Interviewer: What is the target, and where does the binder sit?

Designer: It is a LytR/AlgR family response regulator transcription factor from Bacteroidota, possibly just one domain. The site combines an aromatic-rich surface with the chain's C-terminal stretch, and an 80-residue minibinder lays two helices across it. All structures here are computed models, and all binding outcomes are predictions drawn from them, not measurements.

Interviewer: The target sequence is: MNLIIIEDESIAARRLKKMVQELDPAFNVIALLDSIEKSVKWLQDNPGPDLILLDIELVDGQSFEIFSQVEVQCPVIFTTAYDEYAIKAFKINSIDYLLKPIQEKELAQSLQKFRNLKKVFADKQPVQVNFEALL

The starting binder is: NEKLRRFRKFLRWRVSRLKKALRRTKRQIRDVERELARVGPGHKELQGQWEALMILRGQTSDDLRNHKIALRNVEEELAQ

In silico complex, binder last:
């Protein structure tokens, strides 16, 4: 399974890559991208990944701007430094959000939910399922 | 608070995406139900797709509701 990480802090990106690989070697981290501009170009030039780990905030803006320029068909797990008051108070404690600093247990749970959902839809089925909505 | 305004912008985007995702999931359910009517309700692969899509619809609907509440609360806090 091919995964990309979109994170503008290189130490954080490498740390997250290491955590993913240690948790499940079936995930291949095939790119570390550090800006909206680089992410748009990469997604235009390459086959779509199976999963994106995406920081909400990047040096050149908020990362969801990527999706105004490129259609993405794979699930996205958002990483965020937004303080726990905003996330916890509003009950956005789903597995498609990981609070920084990212803890191994929470990452493992998010990756496992993705694997479970992909297994359910991995059989060749006659109806196309949009994985973006799953995460 | 600039951090909260940036979070509001993200929540607005997310709500819009979840609405689109819910609409697409509902369409996919109708497509599978139509195909089940054509080939028979005992078709295991289509029945499995239908069950997965029903779970997805429920999850997407719950996420949308929660994000709308979060967005409303953030907007109220910024208005003070």
């Amino acid at each position: 399974m091919n995964l990309i990480i979109i994170e503008d802090e290189s130490i954080a990106a490498r740390r997250l890559k290491k955590m993913v690989q240690e948790l499940d070697p079936a995930f291949n981290v095939i790119a570390l991208l550090d800006s909206i501009e680089k992410s748009v170009k990469w997604l235009q030039d390459n086959p779509g990944p199976d999963l994106i780990l995406l920081d909400i905030e990047l040096v050149d803006g908020q990362s969801f701007e990527i999706f105004s320029q490129v259609e993405v068909q794979c699930p996205v797990i958002f990483t965020t430094a937004y303080d726990e008051y905003a996330i916890k108070a509003f009950k956005i404690n789903s597995i498609d959000y990981l609070l920084k600093p990212i803890q191994e247990k929470e990452l493992a749970q998010s990756l496992q939910k993705f694997r479970n959902l992909k297994k359910v839809f991995a059989d060749k089925q006659p109806v196309q399922v949009n994985f973006e909505a799953l995460l | 608070n600039e951090k909260l305004r940036r979070f509001r912008k993200f929540l607005r985007w997310r709500v819009s995406r979840l609405k689109k995702a819910l609409r697409r999931t509902k369409r996919q359910i109708r497509d599978v139900e139509r195909e089940l009517a054509r080939v028979g309700p005992g078709h295991k692969e289509l029945q499995g797709q239908w069950e997965a899509l029903m779970i997805l619809r429920g999850q997407t609907s719950d996420d949308l509701r929660n994000h709308k509440i979060a967005l409303r609360n953030v907007e109220e806090e910024l208005a003070q």

Each candidate is compared with the template, the best binder so far. What happens with K3E/A70K?

Designer: Binder K3 rests against target Y82, and A70 against target F90 and I92. The candidate scores below the template and has no reliable modeled pose. A charge beside those nonpolar residues may be costly, though either edit could be responsible.

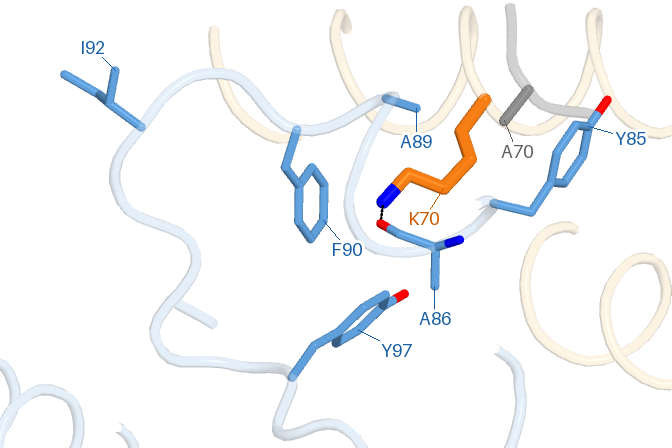
A70K near target F90 and I92, with the old side chain gray, the new one orange and target residues blue. Only one of the repeated predictions is pictured each time, with dashes for its possible hydrogen bonds; the text counts only contacts that most of the models share.

Interviewer: What about F10I/L53M?

Designer: F10 nestles among target I56, F64, F78 and Y97, while L53 has no consistent partner. This pair is predicted to bind worse, and its placement is uncertain. Isoleucine plausibly cannot fill the space the ring occupies.

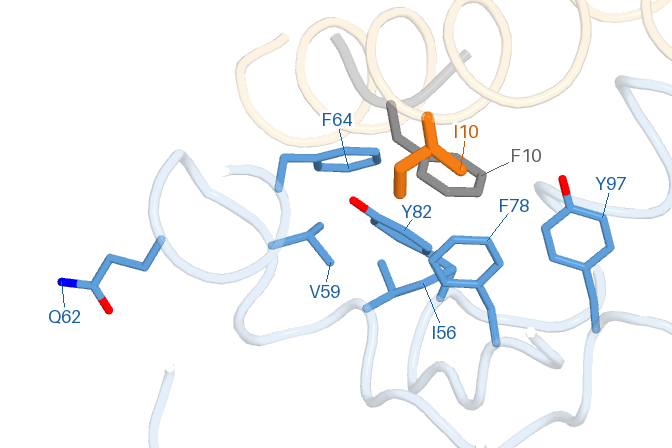
F10I among target I56, F64, F78 and Y97.

Interviewer: And K3R/E45Q/A70L?

Designer: K3 meets target Y82, E45 grazes target K124 and Q125, and A70 meets target F90 and I92. The score is essentially unchanged, so the template stays. R3 keeps Y82, Q45 lies against target Q125 and P126, and L70 keeps only F90. Position 70 seems to tolerate a larger nonpolar group.

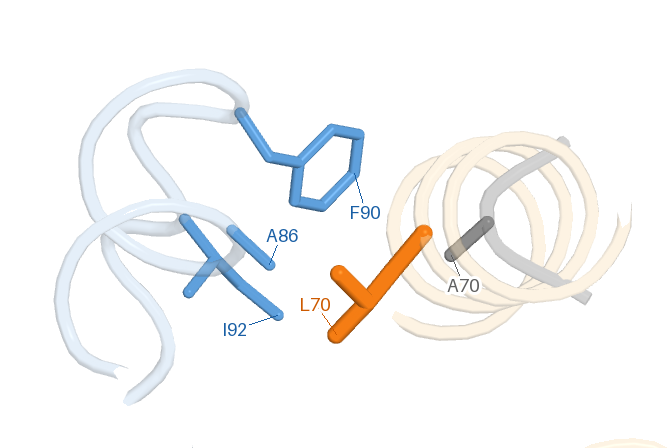
A70L beside target A86, F90 and I92.

Interviewer: How does T25S/L56R fare?

Designer: T25 has no stable contact, and L56 leans on target L134. The calculation disfavors the candidate and finds no dependable pose. Arginine probably suits that hydrophobic neighbor poorly, although its effect is not isolated.

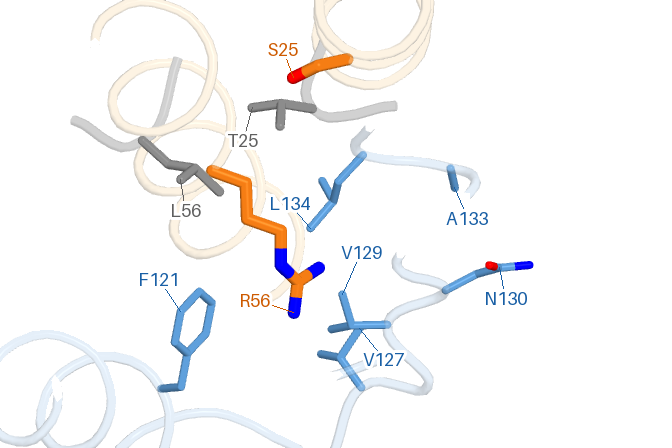
L56R and T25S with target F121, V129, N130 and L134.

Interviewer: What does R17H/D63N do?

Designer: R17 forms a salt bridge with target E132, while D63 sits near the like charge of target D96. The candidate is superior by the score and becomes the template. H17 still touches E132, and N63 hydrogen-bonds to the backbone of target L135. Trading repulsion for a hydrogen bond may explain the gain, but the edits arrive together.

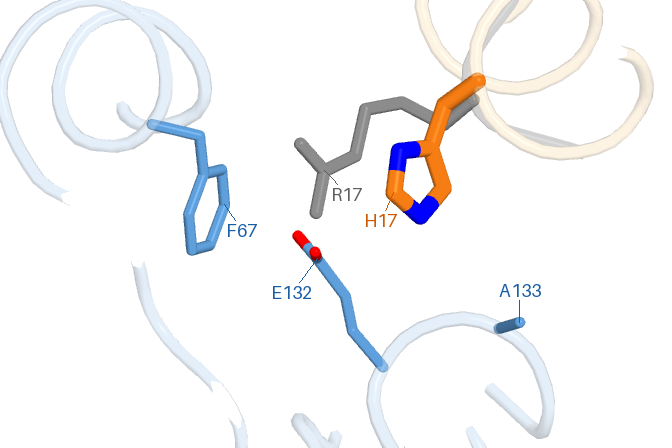
R17H near target F67, E132 and A133.

Interviewer: What about F7M/E45K/E77P?

Designer: F7 contacts target Y82 and A86, E45 brushes target Q125, and E77 meets target Y85. This scores level with the template and is not kept. M7 retains both partners, suggesting methionine can stand in for the ring, while K45 and P77 make no lasting contact.

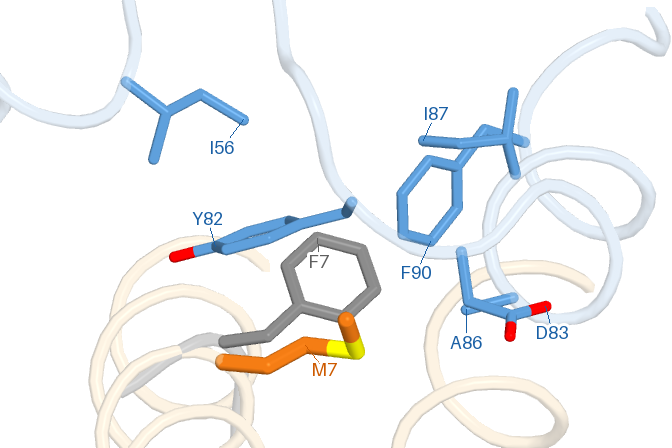
F7M beside target Y82, A86 and F90.

Interviewer: And L56I/N73F?

Designer: L56 lies against target V129 and L134, and N73 only skims target Y85 and A89. The pair is predicted to bind better, and both edits carry forward. Binder I56 adds target F121, while F73 settles against target K88 and A89. Fuller nonpolar packing at either spot could account for it.

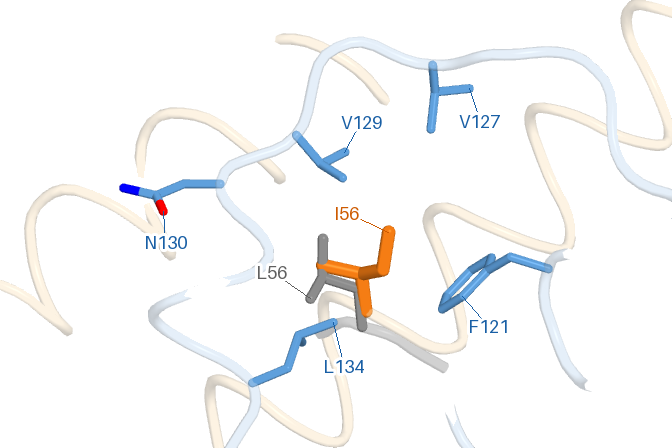
L56I among target F121, V129 and L134.

Interviewer: What comes of R14Q/F73L?

Designer: R14 touches target F78, pairs with target E132 and hydrogen-bonds to the backbone of target L135; F73 covers target K88 and A89. The result is inferior by the score. Q14 exchanges those contacts for a hydrogen bond to target Y97, and L73 scarcely reaches A89. Both replacements may simply be too small.

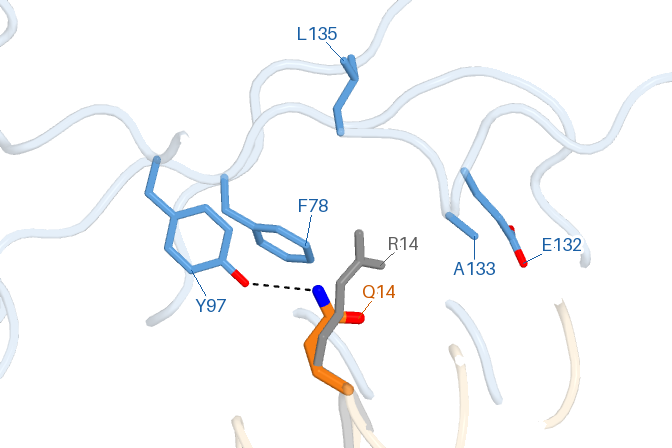
R14Q with target F78, Y97, E132 and L135.

Interviewer: How about W13F/E45D?

Designer: W13 spans target F64, F67 and F78, and E45 touches target Q125. This candidate scores below the template. F13 holds F64 and F67 but misses F78, and D45 has no regular partner. Shorter reach is a likely cause, at one position or both.

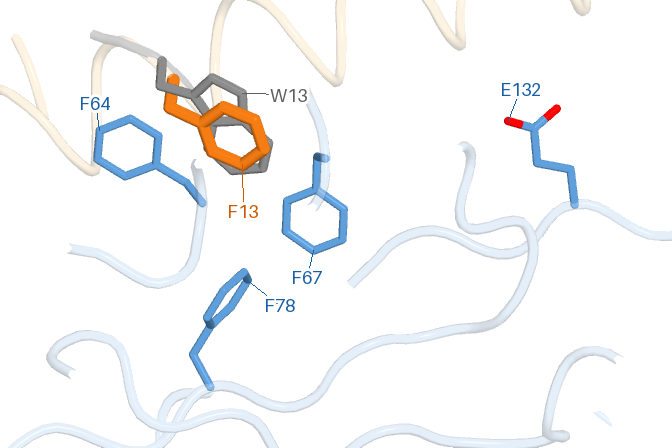
W13F beside target F64, F67 and F78.

Interviewer: What happens with M54I/I56A/T60I?

Designer: M54 has no consistent contact, binder I56 meets target F121, V129 and L134, and T60 grazes L134. The calculation favors this set, which becomes the template. I54 stays unengaged and A56 only brushes its neighbors, but I60 presses on target A133 and L134, and binder L53 gains target V127. Shifting bulk along the helix may let the target's tail fit more closely.

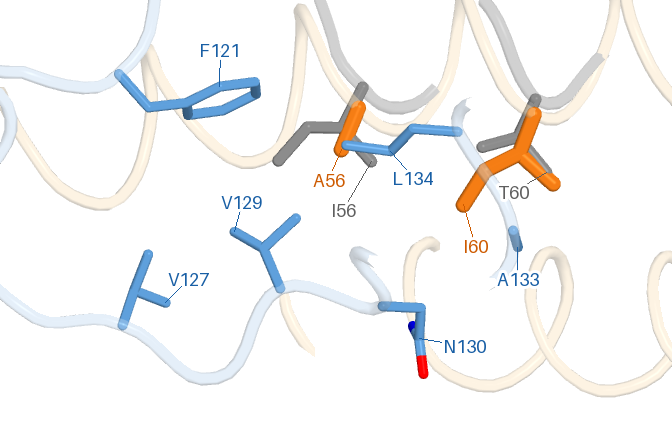
I56A and T60I with target F121, V129, A133 and L134.

Interviewer: And R6N/F7Q?

Designer: R6 makes a salt bridge to target E57 and a backbone hydrogen bond with target Q62; F7 sits against target Y82 and F90. The candidate is predicted to bind far worse. The backbone bond and Y82 contact survive, but E57 and F90 are lost. Giving up a charge pair and hydrophobic packing together probably explains the drop.

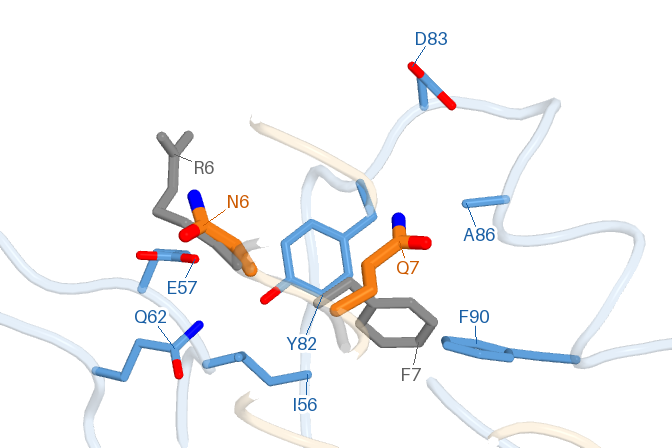
F7Q and R6N near target E57, Q62, Y82 and F90.

Interviewer: What does W50Y/Q59M do?

Designer: W50 lacks a stable partner, and Q59 lightly touches target L117 and L134. It scores above the template, so both edits stay. Y50 remains unengaged, whereas M59 fits against target L117, F121 and L134. That makes the flexible, nonpolar methionine the likelier contributor, though it is not tested alone.

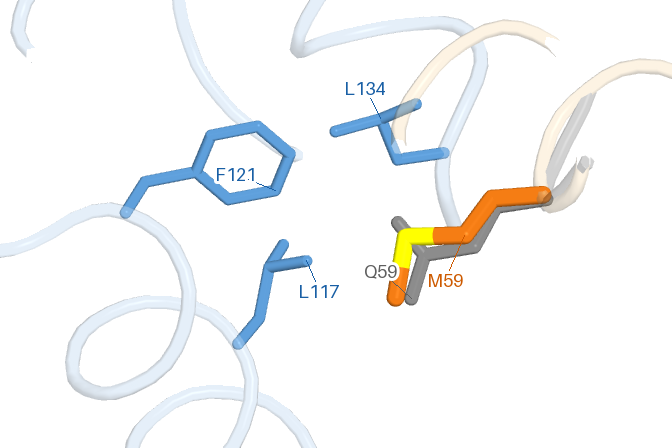
Q59M among target L117, F121 and L134.

Interviewer: How does Q28M fare?

Designer: Q28 hydrogen-bonds to the backbone of target Q128. The calculation shows no real preference, and Q28 stays. M28 rests on Q128 instead, and binder T25 loses its hydrogen bond to target N130. Packing may roughly offset the missing bonds.

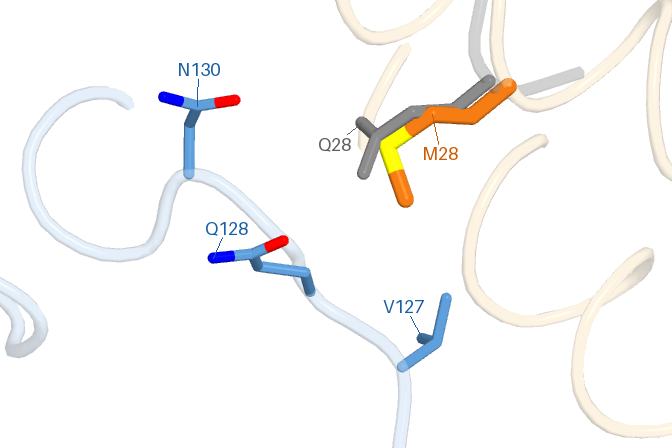
Q28M near target V127, Q128 and N130.

Interviewer: What about W13F/N66Q?

Designer: W13 contacts target F64, F67 and F78, and N66 touches target N93. This pair is disfavored by the calculation. Q66 adds target I95, but F13 again loses F78. Since both candidates carrying W13F fall behind, tryptophan's larger ring probably matters.

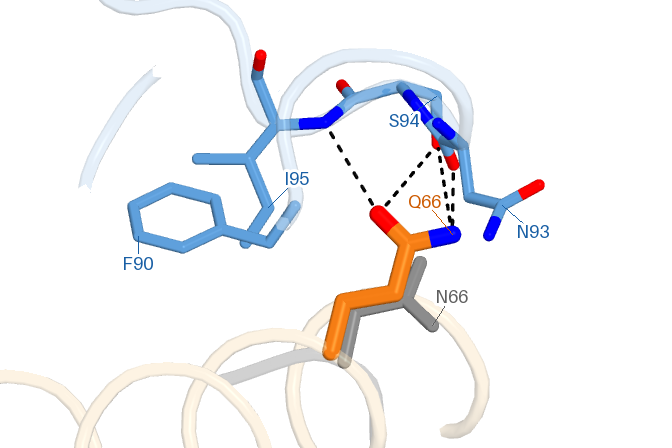
N66Q beside target N93, S94 and I95.

Interviewer: And F7I/R14Y?

Designer: F7 meets target Y82, F90 and Y97; R14 lies on target F78 and bonds to the backbone of target E132 and L135. Predicted binding is about the same, and the template stands. I7 touches target Y82 and Y85, while Y14 keeps F78 without the hydrogen bonds. Covering F78, which Q14 fails to do, may be this position's main job.

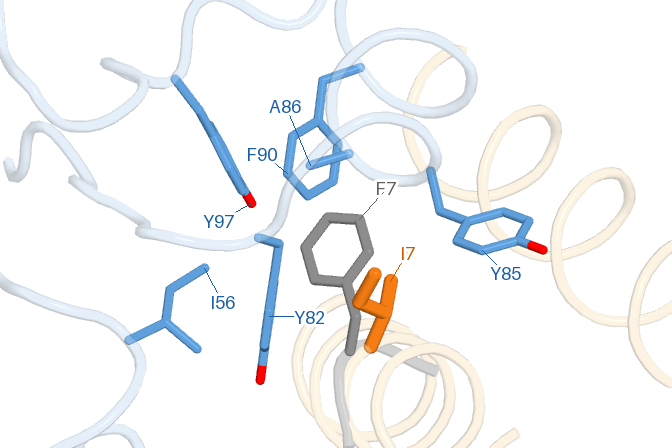
F7I with target Y82, Y85, F90 and Y97.

Interviewer: What comes of G48N?

Designer: G48 hardly reaches target K124. This single edit is superior by the score and joins the template. N48 rests against K124, and binder Q49 gains packing on target Q128 and a hydrogen bond to its backbone, although binder A52 loses K124. The added side chain seems to help seat this target loop.

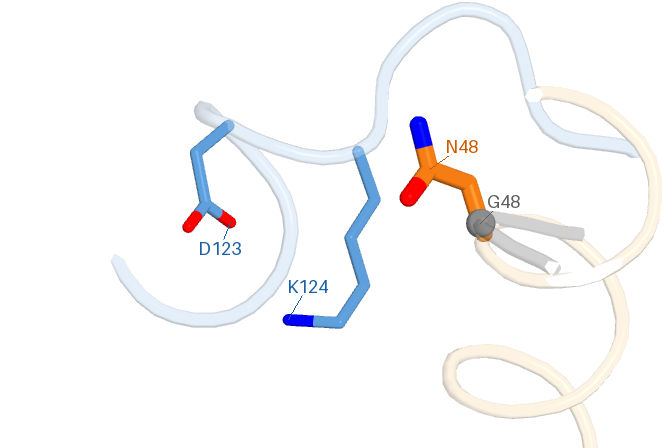
G48N beside target D123 and K124.

Interviewer: How about L4T/N48H?

Designer: L4 lies against target Y85, and N48 against target K124. The candidate is predicted to bind worse. T4 switches to target Y82, with a hydrogen bond, and H48 only skims target D123 and K124. Binder F7 also loses target A86 and F90, and F10 loses target F64, so loosened packing in either region could be responsible.

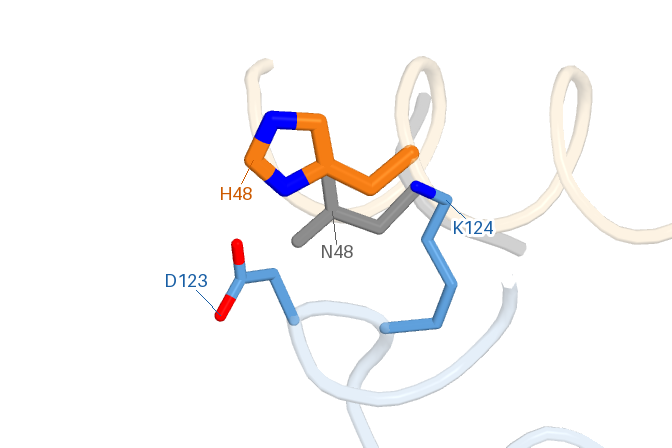
N48H beside target D123 and K124.

Interviewer: What happens with A21S/N48A/A52S?

Designer: A21 touches target N130, N48 meets target K124, and A52 sits against target F121 and V127. It scores below the template. S21 hydrogen-bonds to N130 and S52 to the backbone of target Q125, but A48 trades K124 for Q125, and binder Q49 loses its bond to target Q128. The new bonds apparently do not repay the disturbed loop contacts.

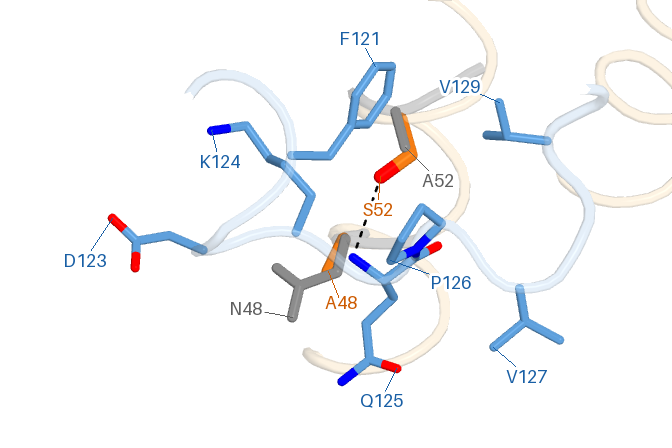
A52S and N48A with target F121, K124, Q125 and V127.

Interviewer: And R14K/M59R?

Designer: R14 engages target F78, E132 and L135, while M59 lies against target L117 and L134. The calculation strongly disfavors this pair, and no trustworthy pose emerges. Arginine at 59 would bring charge into a hydrophobic patch, and lysine lacks arginine's broad, flat end; either might contribute.

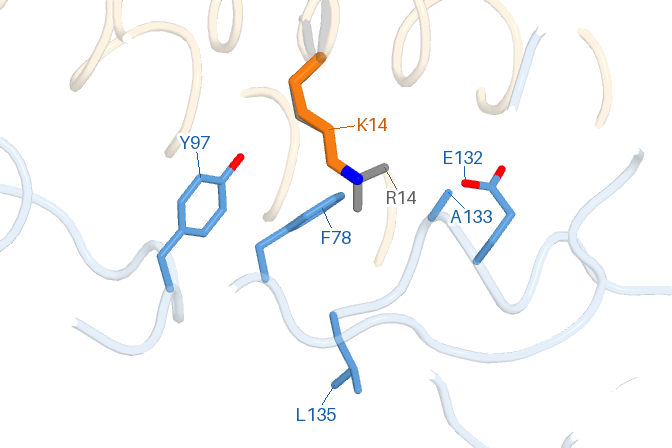
R14K, laid onto the template's pose, near target F78, E132 and L135.

Interviewer: Which design is best overall?

Designer: The one carrying R17H/G48N/W50Y/M54I/L56A/Q59M/T60I/D63N/N73F. It is predicted to bind far better than the start, with a confidently modeled interface.

Its sequence is: NEKLRRFRKFLRWRVSHLKKALRRTKRQIRDVERELARVGPGHKELQNQYEALIIARGMISDNLRNHKIALRFVEEELAQ

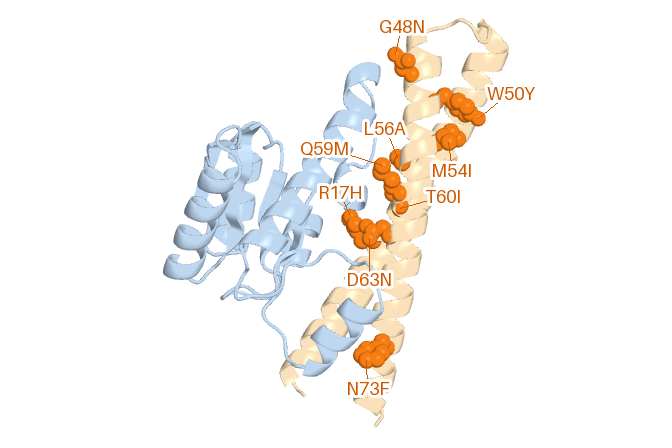
The whole final complex, with the target pale blue, the binder pale orange and side chains that differ from the start as orange spheres.

Interviewer: So what does this target want from a binder?

Designer: On the first helix, the predictions favor large aromatics at binder positions 10 and 13, facing the target's cluster of F64, F67, F78 and Y97. Position 7 suits a hydrophobic side chain, with methionine and isoleucine apparently tolerated, next to an R6 that pairs with target E57. Position 14 seems to need reach to target F78, which arginine and tyrosine both supply.

On the second helix, they favor nonpolar M59 and I60 around target L134, alongside a small A56, and F73 against target A89 and I92. Neutral amides suit the polar contacts: binder N48 at target K124, and N63 at the backbone of the target's tail.

They argue against positive charge at binder positions 56, 59 and 70, an acid near target D96, smaller side chains at 10 and 13, and stripping both the charge at 6 and the hydrophobic group at 7. Only G48N improves the score as a lone edit, so the other preferences are inferences from edits made in combination.